The target was E2/UBC family protein E, from bacteria.

Target sequence: MSNPSWVNFQSAGWVSFQSAPTITLIRDTTEGLTGLPEADQRYLQRHGIPVQVVCEGPHTGVVLQQVQLPENKFDHPAADILVILPPGYPDVAPDMFFCDPWLKLVTVGRYATCADQPHVFSGRNWQRWSRHNSAWRPGVDGLHTMIKRIEHALMEAK

Starting binder, 65 residues: SEAALYRALIERLNEEEFGGFNVFRHYNPLMKNPGFSPAEKELVPRVFKDYLRRDTGASFEDDVQ

Computed backbone of the complex, before any changes:
């Protein structure tokens, strides 16, 4: 948790909100990151992103741990989010992303569009969010943009 | 003003590393801020959606299926 970027924000009606600084230790990520492209390793380490890397067959799974979710949107405040890196990544895009626990939209009490199917990976039963990355850019995109795509999908879900 | 708030928020988000984890750590406190008017709170989702679309190359309608 870091919100030092908002501590002294001054705008009409905006009150500075001071989050307790979170000392984010790179848990298993330092040892497990060596299989990822170097750009992804630097990105995850630079931002202290808590990840667990798991492998199943030819696929590398990157689990973003306890991702905070948008307020008042889902029936859980946080979830683990899995990205499965295909052979040929980062030239080949990851496809879809996966959440545990499964998330329902609180306003309607059901799963978001195309997010109601299971997917088993590494012994866990994940909620599959069927979102594709048709505009993926080899040499440009990586976890840093995939994460933004996931955050966008969670914000727009309906 | 609403335009001044938009600019201040988007400029602040742009100061953090592209792909900073995780935007909802910033979004949620802003949505809970008792000092924002209803109009200002409506602005916050727009700012964050604009931020997340930039530099991702995201396609919208064809990607959900």
């Amino acid at each position: 948790m870091s919100n030092p970027s908002w501590v002294n924000f001054q705008s009409a009606g905006w009150v500075s909100f001071q989050s307790a600084p979170t000392i984010t230790l790179i848990r298993d990520t330092t040892e497990g990151l060596t299989g990822l492209p170097e750009a992804d390793q630097r990105y995850l380490q630079r931002h202290g992103i808590p990840v667990q890397v798991v492998c199943e067959g030819p696929h590398t799974g990157v689990v973003l741990q306890q991702v905070q979710l948008p307020e008042n949107k889902f029936d859980h405040p946080a979830a683990d989010i899995l990205v499965i890196l295909p052979p040929g990544y980062p030239d080949v895009a990851p496809d879809m992303f996966f959440c545990d626990p499964w998330l329902k939209l609180v306003t309607v009490g059901r799963y978001a569009t195309c997010a109601d199917q299971p997917h088993v990976f590494s012994g866990r039963n994940w909620q599959r969010w069927s979102r594709h990355n048709s505009a993926w850019r080899p040499g440009v995109d990586g976890l840093h943009t995939m994460i933004k795509r996931i955050e966008h999908a969670l914000m727009e879900a309906k | 003003s609403e335009a001044a708030l938009y600019r201040a928020l988007i400029e602040r988000l742009n100061e953090e590393e592209f792909g900073g984890f995780n935007v909802f750590r910033h979004y949620n406190p802003l949505m809970k801020n008792p000092g924002f008017s209803p109009a200002e709170k409506e602005l916050v989702p727009r700012v964050f959606k604009d931020y997340l679309r930039r530099d991702t190359g995201a396609s919208f309608e064809d990607d959900v299926q």

Every structure and every binding outcome described here was computed; none was measured.

## Step 1: E40D

The first substitution shortened an acidic side chain in helix 4 of the binder. E40 made no lasting contact with the target, so the exchange kept the negative charge and removed one methylene at a site off the interface.

It was predicted to be neutral, and the starting design stayed the incumbent. D40 made no contact either. Elsewhere, the binder's D62 picked up a salt bridge with the target's R149, while the backbone of the binder's T56 lost its hydrogen bond to that same residue. The likely reason for the flat result is that a small change with no loss of charge, made away from the target, has little to act on.

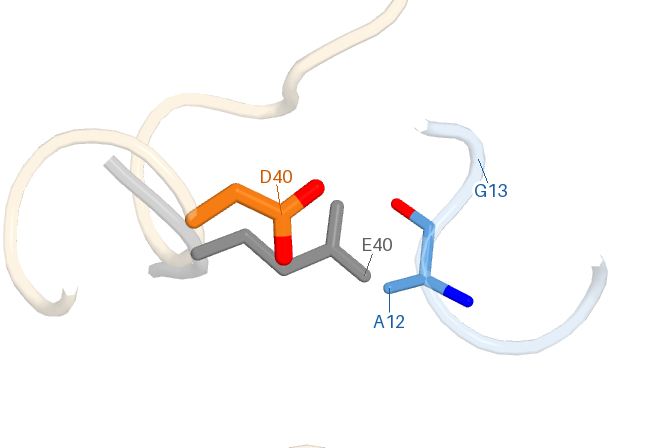
E40D in close-up, with the old side chain in gray, the new one in orange and the target's A12 and G13 in blue. In every panel, a dashed line is a polar contact in that particular model; some don't hold up in repeat predictions, and the text doesn't count them.

## Step 2: P45E

P45 also sits in helix 4, and it only grazed the target's M155. The substitution replaced a rigid, nonpolar residue with a flexible, negatively charged one.

This one came out ahead in the prediction, and P45E was carried forward in the new incumbent. The contacts at position 45 don't explain it, since E45 grazed M155 much as P45 had. What changed was the way the whole binder sat. The binder's E16 now hydrogen-bonded to the target's H47 and lay against it, and the backbone of G20 hydrogen-bonded to the target's Y43. In exchange, L9 let go of the target's F9, and F21 let go of L64 and V67. Proline tends to disturb a helix and glutamate is at home in one, so a better-formed helix 4 may have let the binder settle differently, though that is only an inference.

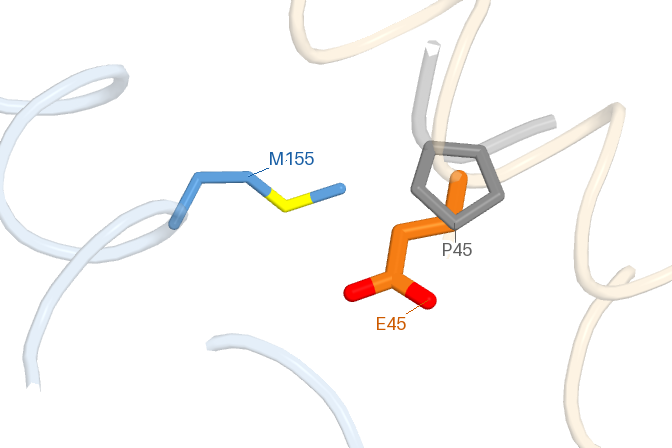
P45E in close-up, with the target's M155.

## Step 3: K32R and D55E

Two substitutions came together, each keeping its charge. K32, in helix 3, lay against the target's E71 and formed a salt bridge with it. D55, in helix 4, rested against the target's T145. The first swapped one positive side chain for another; the second lengthened an acid by one methylene.

The pair was predicted to be beneficial, and both substitutions went into the new incumbent. R32 kept the salt bridge with E71. E55 reached the target's K148 instead of T145, and the binder shifted again: T56 now touched K148 and hydrogen-bonded to H152, and V23 lay against E151. The salt bridge from the binder's K49 to E156 was lost, as was Y51's contact with K148. A longer acid reaching a lysine is a plausible source of the gain, but the two changes were not separated here.

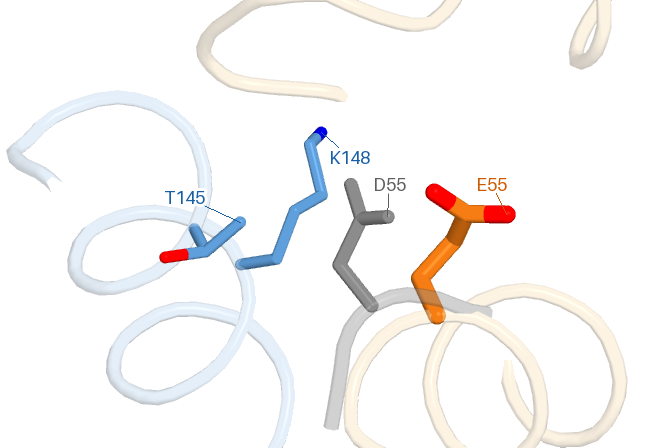
D55E in close-up, with the target's T145 and K148.

## Step 4: N33D and D63P

N33, in a loop of the binder, touched nothing on the target. D63, in the loop near the C-terminus, was busy: its backbone paired with the backbone of the target's H132, it lay against that residue, and it hydrogen-bonded to S134. The substitutions gave position 33 a negative charge and took one away from position 63.

The double change came out behind in the prediction, so the incumbent was kept. D33 still touched nothing. P63 lay against the target's T113, C114 and R131, but the hydrogen bonds to H132 and S134 were gone. Proline has neither a backbone N–H nor a polar side chain, which may be why this packing did not make up for them. With two substitutions at once, the blame cannot be assigned from this step alone.

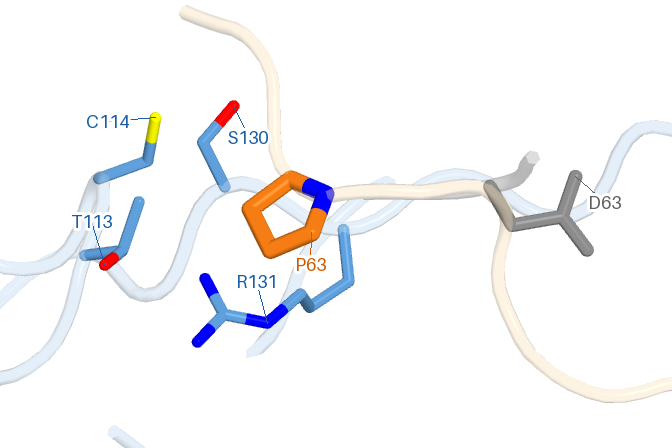
D63P in close-up, with the old binder laid onto the new pose and the target's T113, C114, S130 and R131.

## Step 5: E17I

E17 lies in the short helix 2, beside E16, and had no lasting contact of its own. The substitution put a greasy, branched side chain in place of an acid.

It was predicted to be deleterious, and the incumbent stood. I17 did find a partner, the target's W14, and F21 gained a contact with P50. But the neighbouring E16 lost everything it had held: its contact with the target's R46, and both its contact and its hydrogen bond with H47. One hydrophobic contact was probably a poor trade for that polar cluster.

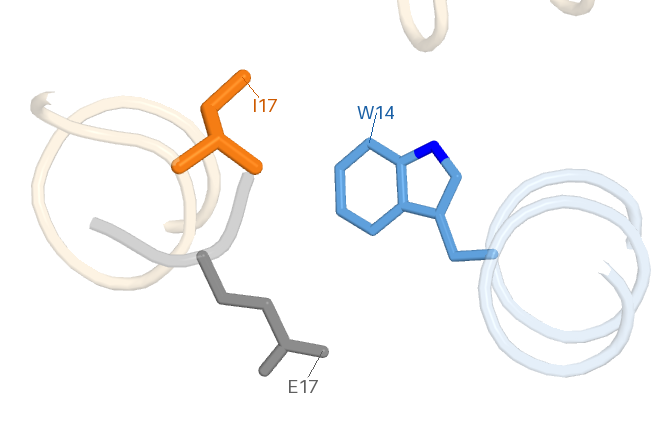
E17I in close-up, with the old binder laid onto the new pose and the target's W14.

## Step 6: N22R

N22 is in the loop that leads into helix 3, where its backbone hydrogen-bonded to the target's E151. Arginine is much larger and carries a positive charge, which might look promising next to an acid.

The prediction placed this variant behind the incumbent, which was retained. R22 made only glancing contact with the target's Q18, H47 and E151, formed no salt bridge, and lost the backbone hydrogen bond. E16 again lost its hold on R46 and H47. The extra bulk may simply have been hard to fit in this tight loop.

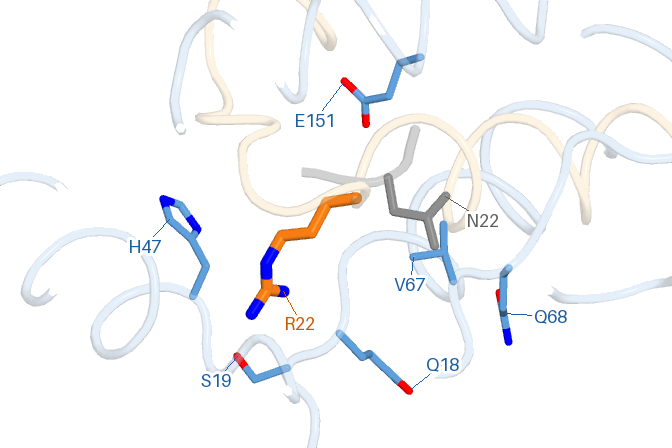
N22R in close-up, with the target's Q18, S19, H47, V67, Q68 and E151.

## Step 7: D63P

Here the proline at position 63 was tried by itself, with N33 left alone. As before, the residue it replaced held H132 through its backbone and hydrogen-bonded to S134.

Alone, too, the substitution was predicted to be harmful, and it was not carried forward. P63 sat against the target's C114 and R131 without recovering the lost hydrogen bonds. The binder shifted, and both T56 and F60 lost their contacts with H152. The result fits the idea that this stretch of the target, rich in polar groups, is better served by a residue that can hydrogen-bond than by proline.

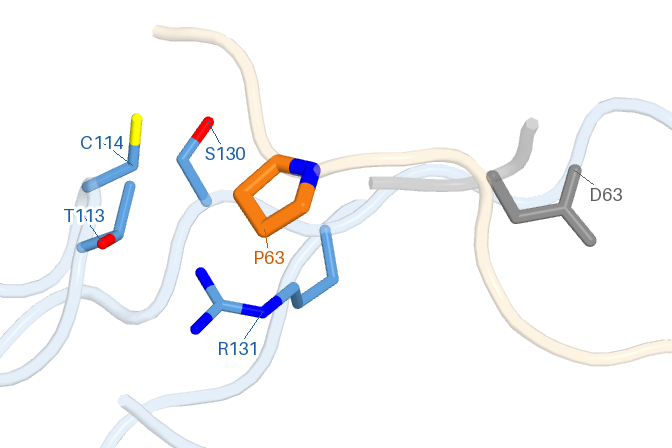
D63P on its own in close-up, with the old binder laid onto the new pose and the target's T113, C114, S130 and R131.

## Step 8: E40S

Position 40 came up again, this time with a small, uncharged serine in place of the glutamate. E40 still had no lasting contact with the target.

The substitution was predicted to be harmless but no improvement, so the incumbent stayed as it was. S40 touched nothing, and the one notable change was a new salt bridge between the binder's E17 and the target's R46. Removing the charge mattered as little as shortening the side chain had, as expected for a site that does not face the target.

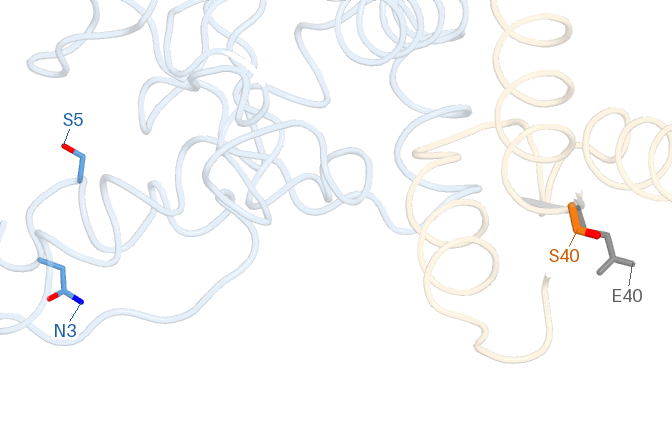
E40S in close-up, with the target's N3 and S5.

## Step 9: E42A and D63P

E42, in helix 4, had no lasting contact with the target, and alanine trimmed it to a stub. It was paired with the proline at 63, which again replaced the aspartate bound to H132 and S134.

The pair fell behind in the prediction and was dropped. A42 touched nothing. P63 lay against T113, C114 and R131, as it had in step 4. At the other end of the interface, F21 moved from the target's H47 to V67, and the backbone of N22 lost its bond to E151. The lost hydrogen bonds at 63 are again the likeliest reason, though E42A was never tested alone.

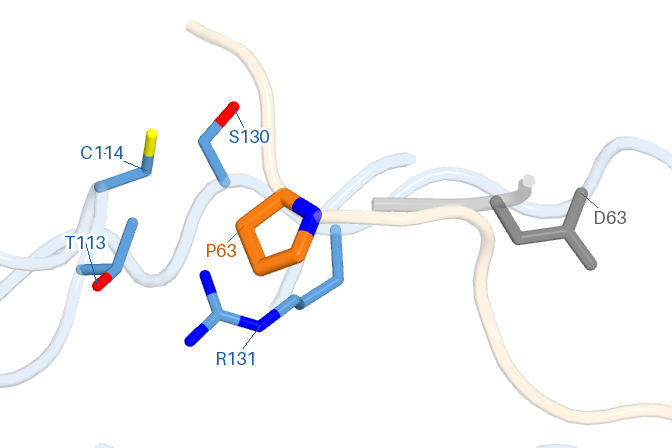
D63P, made alongside E42A, in close-up, with the old binder laid onto the new pose and the target's T113, C114, S130 and R131.

## Step 10: T56I

T56, near the end of helix 4, lay against the target's K148, R149 and H152 and hydrogen-bonded to H152. Isoleucine is similar in shape but larger, and has no hydroxyl.

The prediction called it neutral, and the incumbent was unchanged. I56 kept all three neighbours and gave up the hydrogen bond. The binder's E17 gained a salt bridge with R46, while F60 lost its contact with A153. The added hydrophobic surface may have roughly paid for the missing hydrogen bond.

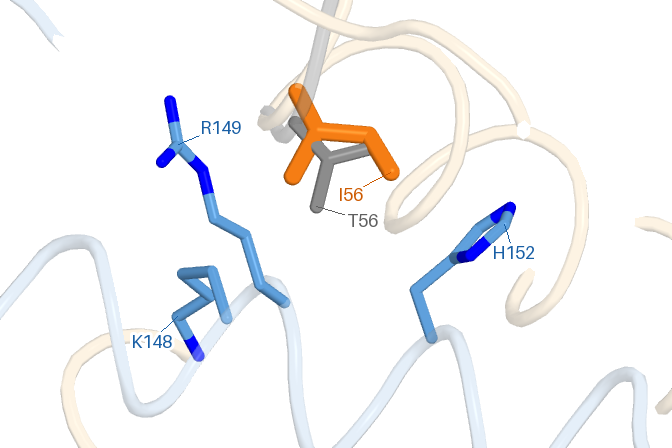
T56I in close-up, with the target's K148, R149 and H152.

## Step 11: E17D and V64N

E17 made no lasting contact, and its replacement was a shorter acid. V64, in the C-terminal loop, lay against the target's C114 and R131; asparagine is of similar size but polar.

The combination came out far behind in the prediction, and the incumbent held. D17 actually gained a salt bridge with the target's R46. N64 kept C114 but lost R131, the binder shifted, and E16 lost its contacts with R46 and H47. A polar group where a hydrophobic one had packed is a plausible cause, but the two substitutions were not separated.

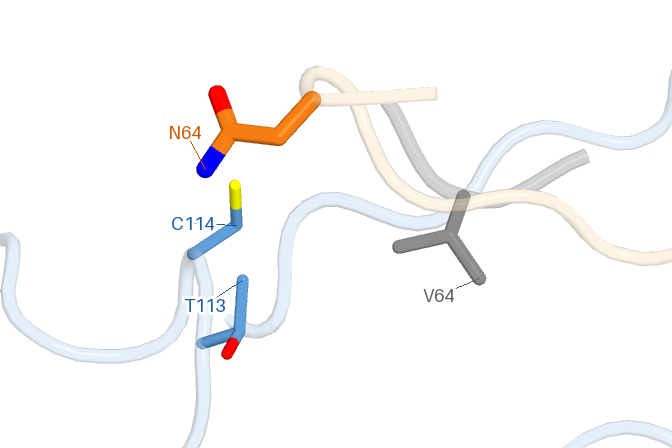
V64N in close-up, with the old binder laid onto the new pose and the target's T113 and C114.

## Step 12: E55K

This substitution reversed the charge at position 55, where the incumbent's E55 lay against the target's K148.

It was predicted to be deleterious, and E55 was kept. K55 still sat against K148, which placed two positive side chains side by side, and their repulsion is the likely reason. E16 also lost its contact and hydrogen bond with H47.

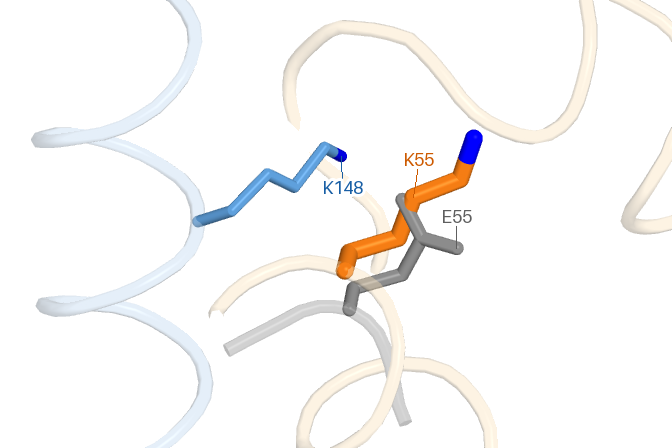
E55K in close-up, with the target's K148.

## Step 13: E15R and D63P

E15, in a loop before helix 2, touched nothing on the target; arginine reversed its charge. The second change was once more proline for the aspartate that held H132 and S134.

The pair came out behind in the prediction and went no further. R15 made no contact, and P63 found only C114 and R131. E16 lost both R46 and H47. The missing hydrogen bonds at 63 could account for the drop, as they could when D63P was made alone, but a share from E15R can't be excluded here.

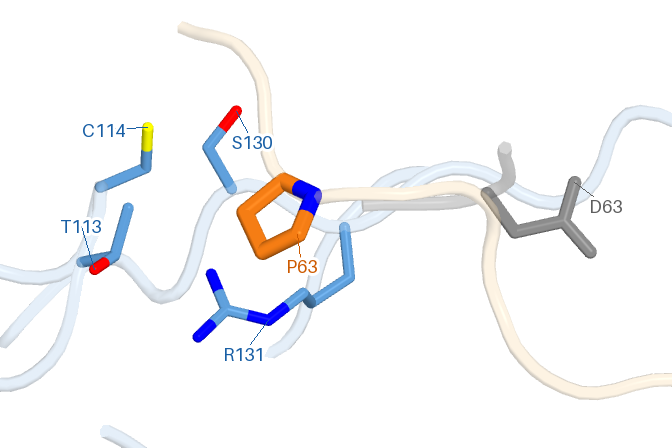
D63P, made alongside E15R, in close-up, with the old binder laid onto the new pose and the target's T113, C114, S130 and R131.

## Step 14: T56I and D63P

This step joined two substitutions already seen singly: isoleucine for the threonine that touched K148, R149 and H152, and proline for the aspartate bound to H132 and S134.

Together they were predicted to be neutral, and the incumbent stayed in place. I56 kept its three neighbours, and P63 lay against T113, C114 and R131. New hydrogen bonds appeared from the binder's S59 to R149 and from E61 to S134. The latter may have stood in for the one D63 had made, which would explain why proline cost less here.

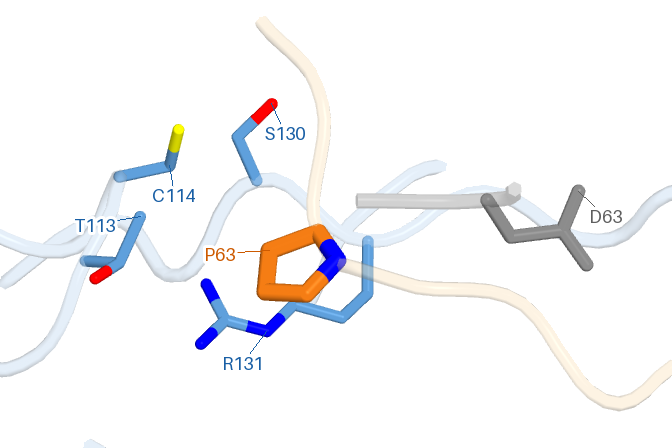
D63P, made alongside T56I, in close-up, with the old binder laid onto the new pose and the target's T113, C114, S130 and R131.

## Step 15: E15R and H26F

Neither E15 nor H26, which lies in helix 3, had a lasting contact in the incumbent. The substitutions brought in a positive charge and a hydrophobic ring.

The prediction showed no real difference, so neither was adopted. R15 touched nothing, while F26 settled against the target's F9. One aromatic contact at the edge of the interface was apparently not enough to matter.

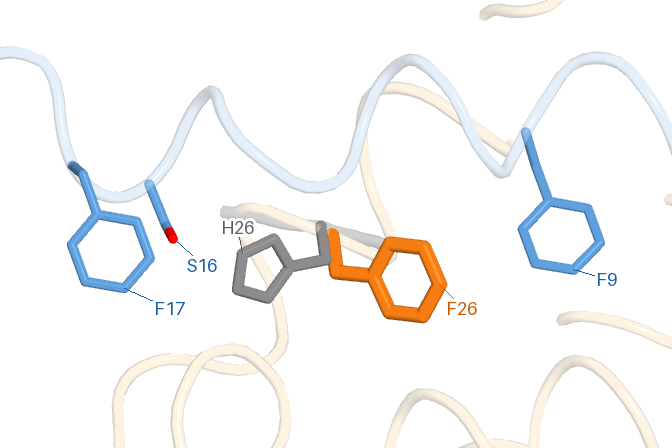
H26F in close-up, with the target's F9, S16 and F17.

## Step 16: F21L and K49L

F21, in the loop before helix 3, lay against the target's H47, I49 and I147. K49, in helix 4, lay against M155 and E156. Both became leucine.

The double substitution was predicted to be harmful, and the incumbent was retained. L21 lost all three of its side-chain neighbours, keeping only a backbone hydrogen bond to K148, while L49 still touched M155 and E156. Leucine's smaller, non-aromatic side chain probably filled the site at 21 less well, though the loss of a positive charge near E156 may also have contributed.

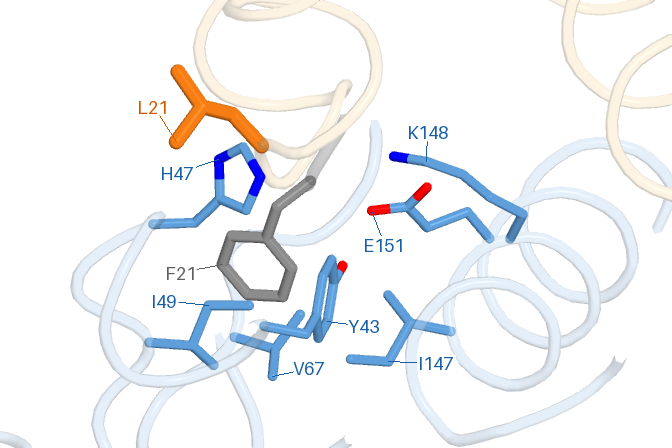
F21L in close-up, with the target's Y43, H47, I49, V67, I147, K148 and E151.

## The best design

The best design was the incumbent from step 3, the start plus P45E, K32R and D55E, and it was predicted to bind better than the start.

Final sequence: SEAALYRALIERLNEEEFGGFNVFRHYNPLMRNPGFSPAEKELVERVFKDYLRRETGASFEDDVQ

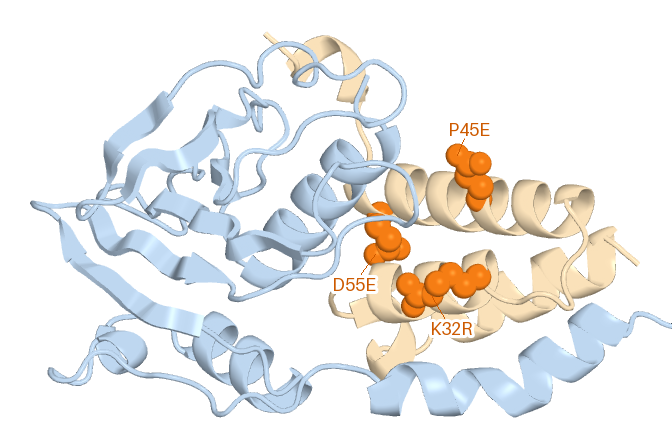
The whole final complex, with the target in pale blue, the binder in pale orange and the side chains that differ from the start as orange spheres.

## What this target wants from a binder

The predictions favor a binder that matches charge with charge and keeps its hydrophobic contacts. At 55 they favor an acid facing the target's K148; lysine there came out behind on its own. At 32, a positive side chain suits E71, and both lysine and arginine made the salt bridge, though arginine was never tested alone.

Position 63 favors aspartate, which bonds to H132 and S134. Proline fell behind alone and in three pairs, and broke even only beside T56I. Position 56 tolerated threonine or isoleucine, so packing against K148, R149 and H152 seems to be enough.

For hydrophobic contact, F24 covers L69, P70, L154 and M155 and was never varied. A large aromatic at 21 and a hydrophobic residue at 64 look worth keeping, with the doubt that both were changed only in pairs. Around helix 2, E16's contacts with H47 vanished in several of the variants that fell behind, so isoleucine at 17 and arginine at 22 are best avoided. Position 40 is free to vary, and glutamate is favored over proline at 45, for reasons the contacts there don't show.